Fitting a nanobody to the helical face of a DinB-like domain

A helical surface that mixes charged, neutral polar and hydrophobic side chains poses an awkward chemical problem. A binder must cover the hydrophobic patches while supplying partners for the polar groups it cuts off from water. The target here, a DinB-like domain-containing protein from Bacteroidota, presents such a surface, with leucines and phenylalanines among acids, amides and lysines. The binder is a nanobody of 117 residues. All structures and binding outcomes that follow are computed predictions, with no affinity measurements to support them.

Target sequence: MKMKKNAVNALLSEYKKAILELQNVIRNISDENLALIADAETRDEDCKSIQTVLAHVVNSGYGYCVYIRNSKNDTAERPQKLIRKSAEDYITDLNTVLQFTDETFKEIYDEDLERFSEPEKMKTSWGQFYDIEQLFEHAIVHILRHRRQIENFKTKLAI

Starting nanobody: QVQLQESGGGLVQAGGSLRLSCAASGSTFSSYNMGWYRQAPGKQRELVAVIMNRFTLYADSVKGRFTISRDNAKNTVYLQMDSLRPEDTAVYYCNALNTKNPNEQYWGQGTQVTVSS

This is the structural model for those sequences.
Amino acid sequence: MKMKKNAVNALLSEYKKAILELQNVIRNISDENLALIADAETRDEDCKSIQTVLAHVVNSGYGYCVYIRNSKNDTAERPQKLIRKSAEDYITDLNTVLQFTDETFKEIYDEDLERFSEPEKMKTSWGQFYDIEQLFEHAIVHILRHRRQIENFKTKLAI
Amino acid sequence: QVQLQESGGGLVQAGGSLRLSCAASGSTFSSYNMGWYRQAPGKQRELVAVIMNRFTLYADSVKGRFTISRDNAKNTVYLQMDSLRPEDTAVYYCNALNTKNPNEQYWGQGTQVTVSS
């Protein structure tokens, strides 16, 4: 009987914390500064500006949930990626990602987090096989890495 | 399609309290995350509170003063607002977000809250 959610709740609390910290970093960035090209030399179009990094983070957040839902035959589609003009719109998007994530984990218990054989894991578009715990550990670090990237862009842009 | 109707707004002195209600109709209420947002004149709409399965999210400016709650039997979400300040003056909007499709969300028409000094 799958009754416990202690590890699930701890994992989602860290995810919530990562989202809130990212929102604080971007909260006062002007529309103009959001769109500034901070890395003109990157080959990754998602990494050129704070604006494009945030669009990528939001889209990835939905994507992690879609992997989990599809693995449980709860078919879901990733929302269309949107480029927002304001930091406040991205703060709202990140709140929506957290809500989508909370619902995705509604019927996930501690015993569901780990799997040890590849056929039981989710294959991602980047070639990795993850159980739910590995996927959301990746999701947390993904937010943390891009928060640091944005902090570096703010320093480079003197904002 | 979901229809949302806010009530309970009005004029109140600083330090006072109000309770906002949002009644939902049309679709299964349990399929939606419910929340409250507000918009002051000349400012962007901001999150006030969202009630989820395991989390309740509050704006920092309202923590400890506002409480969101939900009654699924009545298809209603509430916002209890205590220790009101003039900076809480805004139009308050109820929001319903589809938990399976985040592009599908609904807004009420809003209710005015005015906090006088």
């Amino acid at each position: 009987m799958k009754m416990k959610k202690n590890a699930v709740n701890a994992l989602l609390s860290e995810y919530k914390k990562a989202i809130l910290e990212l929102q604080n970093v971007i909260r006062n960035i002007s529309d103009e500064n959001l769109a500034l090209i901070a890395d003109a030399e990157t080959r990754d179009e998602d990494c050129k500006s704070i604006q494009t990094v945030l669009a990528h983070v939001v889209n990835s957040g939905y994507g992690y949930c879609v992997y989990i839902r599809n693995s449980k035959n709860d078919t879901a589609e990733r929302p269309q990626k949107l480029i927002r003009k304001s930091a406040e719109d991205y703060i709202t998007d990140l709140n929506t990602v957290l809500q989508f994530t909370d619902e995705t984990f509604k019927e996930i218990y501690d015993e569901d987090l780990e799997r040890f054989s590849e056929p039981e894991k989710m294959k991602t578009s980047w070639g990795q096989f993850y159980d739910i715990e590995q996927l959301f550990e990746h999701a947390i670090v993904h937010i943390l890495r891009h928060r640091r990237q944005i902090e570096n862009f703010k320093t480079k842009l003197a904002i | 399609q979901v229809q949302l109707q806010e009530s309970g707004g009005g004029l109140v002195q600083a330090g006072g309290s109000l309770r906002l209600s949002c009644a939902a109709s049309g679709s299964t209420f349990s399929s939606y995350n419910m929340g409250w947002y507000r918009q002051a004149p000349g400012k962007q709409r901001e999150l006030v509170a969202v009630i989820m399965n395991r989390f309740t999210l509050y704006a920092d400016s309202v923590k400890g003063r506002f409480t969101i709650s939900r009654d699924n039997a009545k298809n209603t979400v509430y916002l209890q607002m205590d220790s009101l300040r003039p900076e809480d003056t805004a139009v308050y909007y109820c929001n319903a977000l589809n938990t399976k499709n985040p592009n599908e969300q609904y807004w009420g028409q809003g209710t005015q809250v005015t906090v006088s000094s």

Residues are numbered sequentially along each chain, not by an antibody scheme. In the starting model, the nanobody's CDR2 loop lies across the target's helices around Leu12, Lys16 and Asp102, while CDR3 reaches toward the target's Tyr62, Asp74 and Pro79. Each candidate is made from, and compared with, the template: the best design so far.

The first candidate carries Pro102Leu in CDR3, where the proline rests against the target's Tyr62, Pro79 and Phe100. Predicted binding is essentially unchanged, and the template stays. Leucine keeps both aromatic neighbors and trades the target's Pro79 for Thr96, which suggests that another nonpolar side chain can cover this patch about as well.

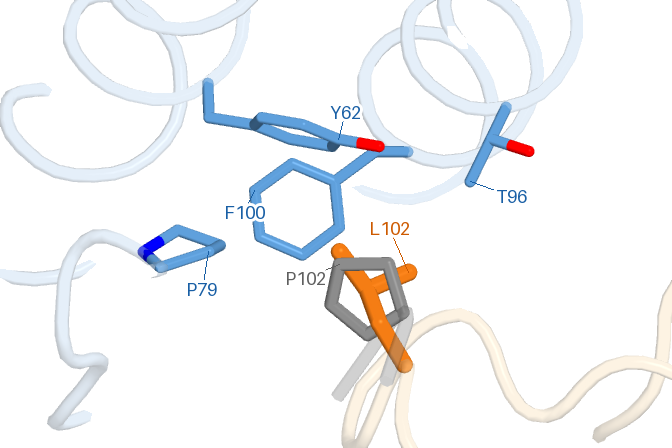
Pro102Leu beside the target's Tyr62, Pro79, Thr96 and Phe100, with the old side chain gray, the new one orange and target residues blue, as in all the close-ups. Only one of the repeated predictions is pictured each time, with dashes for its possible hydrogen bonds; the text counts only contacts that most of the models share.

The next candidate pairs Arg54Gln in CDR2 with Asn101Ser in CDR3. The arginine forms a salt bridge with the target's Asp102, hydrogen bonds to its Asn9 and to its backbone at Asp102 and Phe105, and lies against Leu12 and Phe105, though it also approaches the like-charged Lys5. The asparagine only grazes the target's Phe100. The pair is predicted to diminish binding and is dropped. Gln54 retains just a hydrogen bond from its own backbone to the target's Asp102, and Ser101 makes no lasting contact. Losing the arginine's network may be costly, but the two edits cannot be judged separately here.

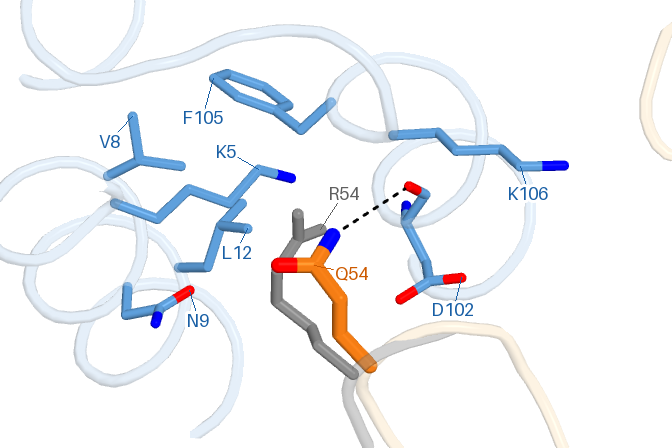
Arg54Gln among the target's Lys5, Val8, Asn9, Leu12, Asp102, Phe105 and Lys106.

Asn53Glu alters a CDR2 residue that hydrogen bonds to the target's Asp102 and Glu103 and touches its Lys106. This edit is predicted to diminish binding greatly, so the template stands. The complex can no longer be modelled with confidence, but the chemistry suggests a cause. An amide can donate hydrogen bonds to the two acids, whereas a glutamate cannot and brings its own negative charge close to them.

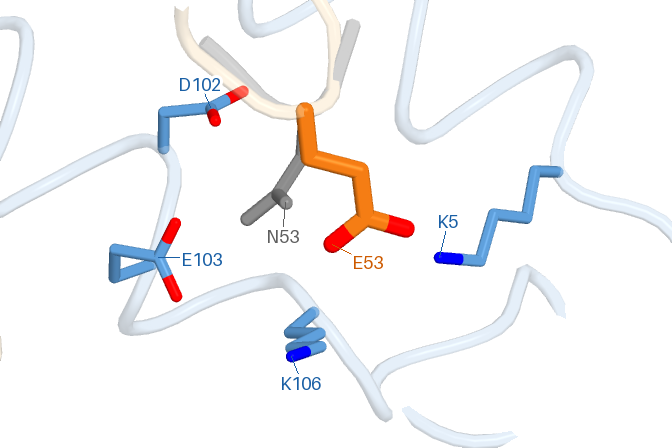
Asn53Glu with the target's Lys5, Asp102, Glu103 and Lys106.

Met52Asn and Lys100His come together. The methionine, in CDR2, lies over the target's Leu98, Gln99 and Asp102, and the lysine, in CDR3, forms a salt bridge with the target's Asp74. The combination is predicted to diminish binding sharply and is discarded. No reliable binding geometry emerges. Asparagine offers less nonpolar surface than methionine, and histidine is shorter than lysine and mostly uncharged, so either edit could be responsible.

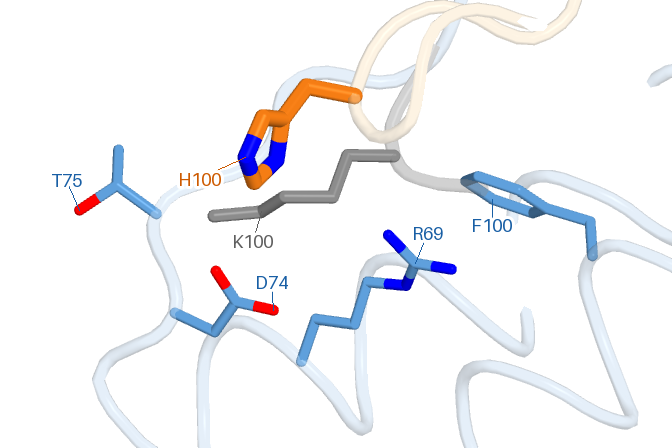
Lys100His near the target's Arg69, Asp74, Thr75 and Phe100.

Another candidate combines Met52Trp with Leu57His, replacing that same methionine and a CDR2 leucine that leans on the target's Lys16. It is predicted to diminish binding by a wide margin, and neither edit is kept. The nanobody's placement is again uncertain. A rigid indole may not fit where a flexible methionine does, although the histidine could also be at fault.

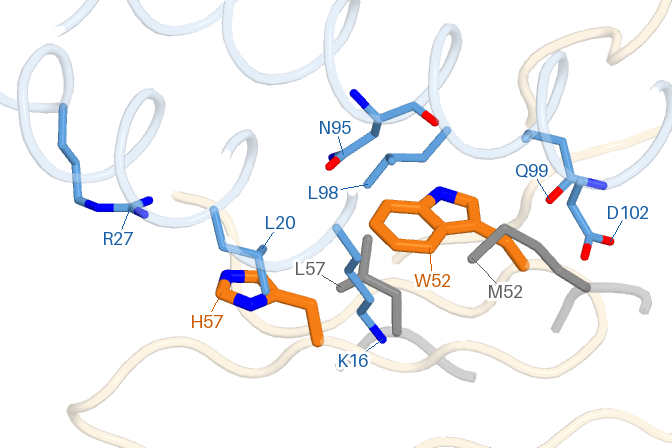
Met52Trp and Leu57His with the target's Lys16, Leu20, Arg27, Asn95, Leu98, Gln99 and Asp102.

Asn53Thr and Leu57Met change the asparagine bonded to the target's Asp102 and Glu103 and the leucine beside its Lys16. Together they are predicted to diminish binding severely, leaving the template as it is. There is no dependable model to inspect. Threonine adds no charge, but its branched shape and shorter reach may fail to reproduce the amide's hydrogen bonds. The methionine's share in the loss is unknown.

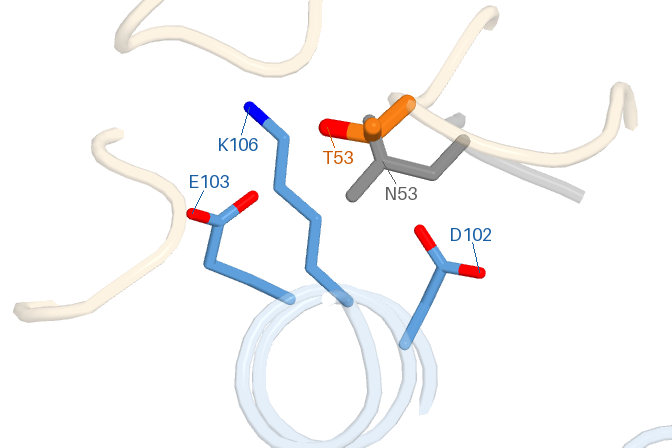
Asn53Thr, laid onto the template's pose, beside the target's Asp102, Glu103 and Lys106.

Arg54Gln now returns alongside Asn103Ile. The arginine still has its network around the target's Asp102, while the asparagine, in CDR3, merely brushes the target's Pro79. This candidate is predicted to boost binding greatly, and it becomes the template with both edits. Gln54 touches the target's Leu12 and keeps its backbone hydrogen bond to Asp102. Ile103 settles against the target's Tyr62, Pro79, Thr96 and Phe100, taking over the aromatic contacts from the nanobody's Pro102. Since Arg54Gln also appeared in a losing pair, better coverage of this largely nonpolar patch by isoleucine is the likelier explanation, though this candidate does not isolate it.

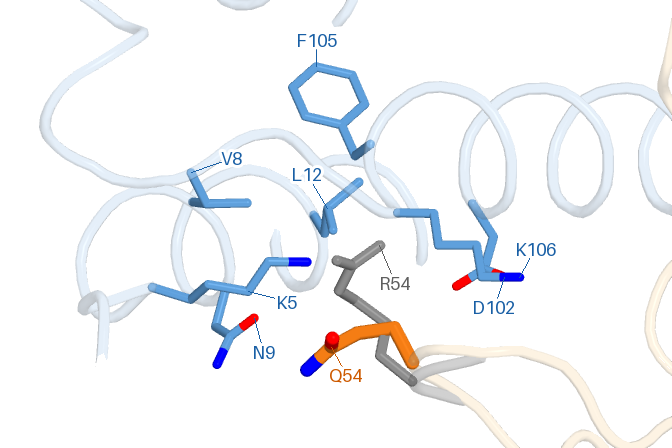
Arg54Gln shown with the target's Lys5, Val8, Asn9, Leu12, Asp102, Phe105 and Lys106.

Gln54His replaces the new glutamine, with its modest hold on the target's Leu12 and Asp102. The edit is predicted to boost binding and is carried forward. Histidine hydrogen bonds to the target's Lys5, Asp102 and the backbone of Phe105, and its ring fits against Leu12 and Phe105. A neutral imidazole can both donate and accept hydrogen bonds, which plausibly suits a niche flanked by a base and an acid. It recovers much of what arginine did, without placing a full positive charge near the target's Lys5. Meanwhile, the nanobody's Pro102 regains its aromatic neighbors.

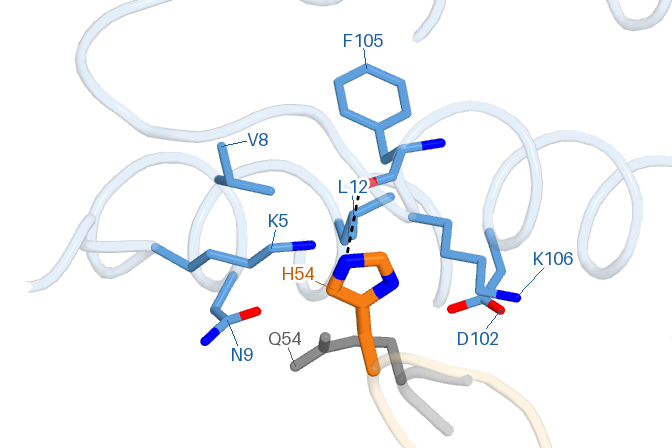
Gln54His amid the target's Lys5, Val8, Asn9, Leu12, Asp102, Phe105 and Lys106.

Asn33Asp and Asn101Asp turn two amides into acids. In this template Asn33, in CDR1, only skims the target's Gln99 and Glu103, and Asn101 has no persistent partner. The pair is predicted to diminish binding drastically and is set aside. The models give no trustworthy arrangement of the complex. Repulsion is a reasonable guess, since the target's Glu103 is near the nanobody's position 33 and its Asp74 is near CDR3. Even lightly engaged residues may be sensitive to charge.

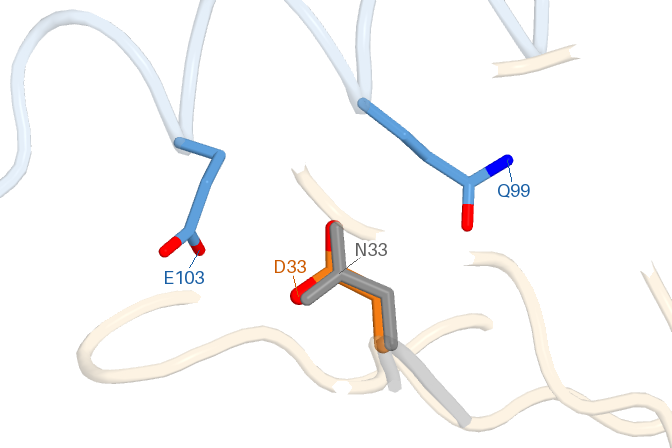
Asn33Asp, superposed on the template's pose, with the target's Gln99 and Glu103.

Ile103Asn restores the original residue at a position where the isoleucine now makes only glancing contact with the target's Pro79. The reversal is predicted to diminish binding, so isoleucine stays. Asparagine actually sits more closely against that proline, and the contacts do not explain the loss. Still, this single edit shows that the predictions prefer isoleucine to asparagine here, supporting its part in the earlier gain.

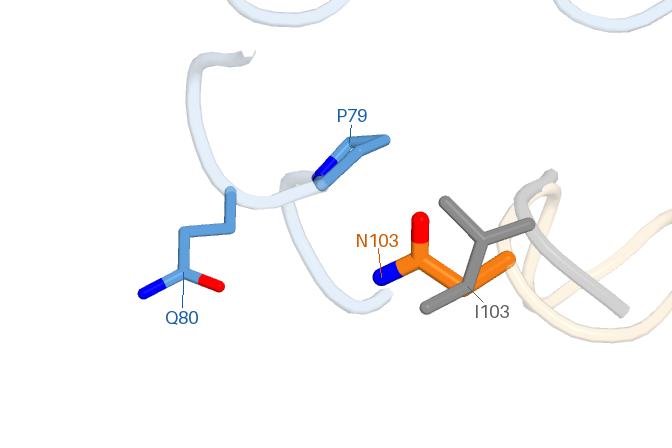
Ile103Asn next to the target's Pro79 and Gln80.

Pro102Lys puts a long, charged side chain in place of the proline that meets the target's Tyr62, Pro79 and Phe100. Predicted binding holds about level, and the template is retained. The lysine finds no stable partner, but the nanobody's Thr99 picks up the target's Phe100, and its Asn33 and Thr56 gain hydrogen bonds. Other contacts lapse, so the rearrangements may roughly cancel.

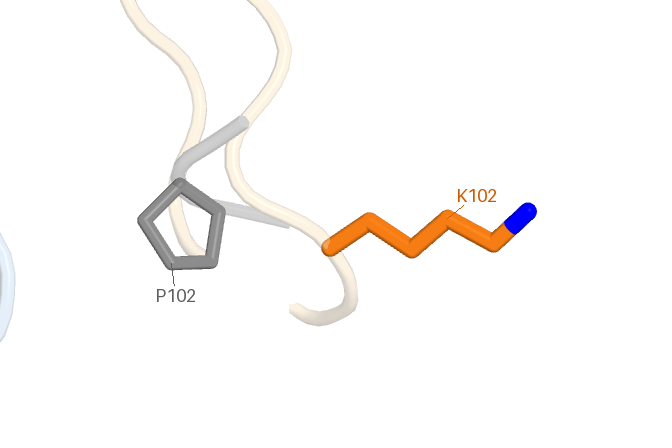
Pro102Lys, with the template laid onto the new pose and no target residue near enough to draw.

Leu97Asn changes a CDR3 leucine lying against the target's Thr96 and Gln99. It is predicted to boost binding, and the candidate becomes the template. Asparagine keeps the contact with Thr96 and adds a hydrogen bond to Gln99. The nanobody's framework also engages differently, as Tyr37 meets the target's Thr92 and hydrogen bonds to Asn95, which Leu47 no longer touches. This stretch of helix is polar, so an amide of about leucine's size probably serves it better than a hydrocarbon.

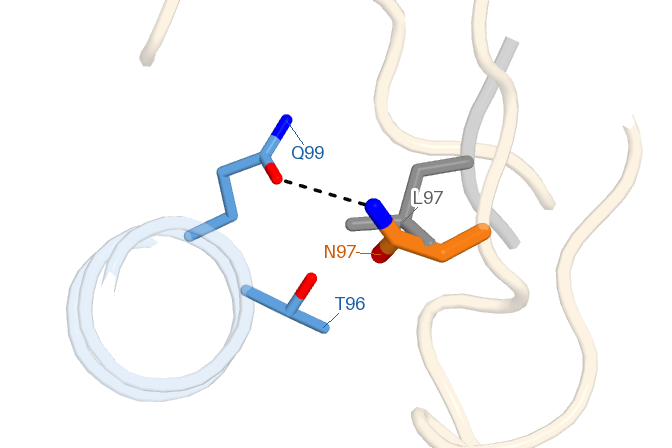
Leu97Asn against the target's Thr96 and Gln99.

Ile103Gln replaces an isoleucine that, in this template, nestles against the target's Pro79 and Leu82. The edit is predicted to leave binding much the same and is not adopted. Glutamine preserves both contacts and adds a hydrogen bond to the backbone of the target's Gln80. The position evidently need not be strictly hydrophobic. Perhaps glutamine's extra methylene gives it useful reach that asparagine lacks.

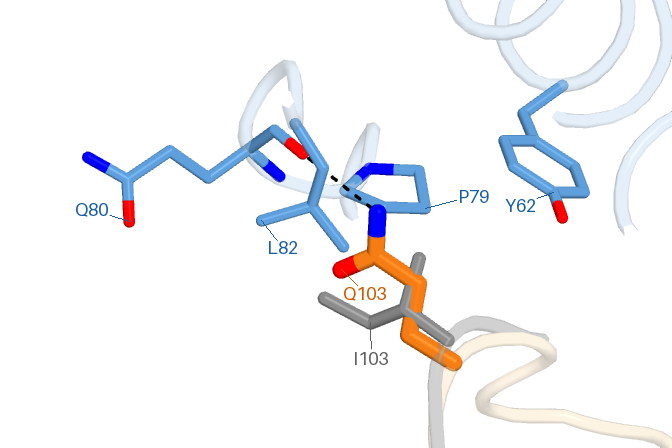
Ile103Gln with the target's Tyr62, Pro79, Gln80 and Leu82.

Lys100Arg exchanges one base for another at the salt bridge with the target's Asp74. It makes little difference to predicted binding, and lysine remains. Arginine keeps the bridge and hydrogen bonds to the backbone of the target's Thr75, but it also approaches the target's Arg69. That repulsion may offset the added bond.

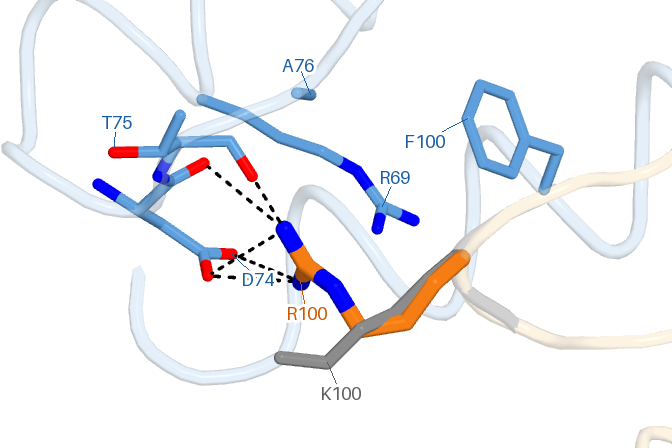
Lys100Arg among the target's Arg69, Asp74, Thr75, Ala76 and Phe100.

Pro102Lys is tried again on the template containing Asn97, where the proline still touches the target's Tyr62, Pro79 and Phe100. This time it is predicted to diminish binding greatly, and proline is kept. No convincing complex is found, so contacts cannot account for the difference. The two templates differ only at position 97, and the newer one may be less able to rearrange around the lysine. An edit tolerated in one background is not necessarily safe in another.

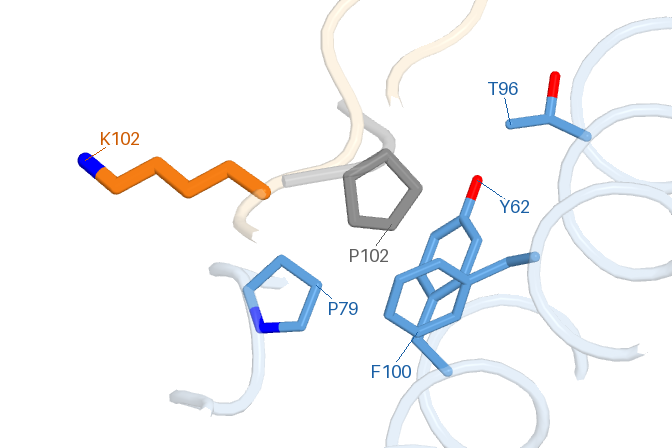
Pro102Lys, overlaid on the template's pose, with the target's Tyr62, Pro79, Thr96 and Phe100.

The best design overall carries Arg54His, Leu97Asn and Asn103Ile. These edits together are predicted to boost binding greatly over the starting nanobody, and the interface is modelled with confidence.

Final nanobody: QVQLQESGGGLVQAGGSLRLSCAASGSTFSSYNMGWYRQAPGKQRELVAVIMNHFTLYADSVKGRFTISRDNAKNTVYLQMDSLRPEDTAVYYCNANNTKNPIEQYWGQGTQVTVSS

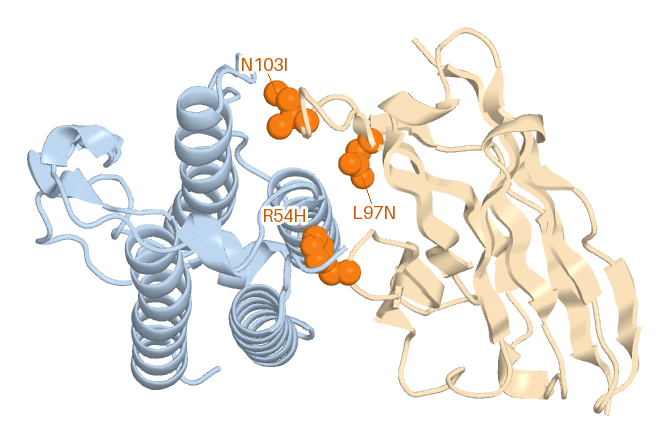
The whole final complex, with the target pale blue, the nanobody pale orange and the side chains that differ from the start shown as orange spheres.

Around the target's Asp102, the predictions favor neutral hydrogen-bonding side chains in CDR2: Asn53 for the adjacent acids, and His54 to link the target's Lys5 and Asp102 while covering Leu12 and Phe105. The nanobody's Met52 is best left over the target's Leu98, although it was only replaced in paired edits. Facing the target's Thr96 and Gln99, position 97 does better with a small amide than with leucine. The framework's Tyr37 and Arg45 add polar contacts nearby, the latter forming salt bridges with the target's Glu88 and Asp89, though neither was varied.

Farther along CDR3, the predictions favor lysine or arginine at position 100 for the target's Asp74, proline or possibly leucine at 102 for its Tyr62 and Phe100, and isoleucine or glutamine at 103 for its Pro79 and Leu82. They argue against asparagine at 103, against relying on lysine at 102, and against adding negative charge near the target's Asp102 and Glu103.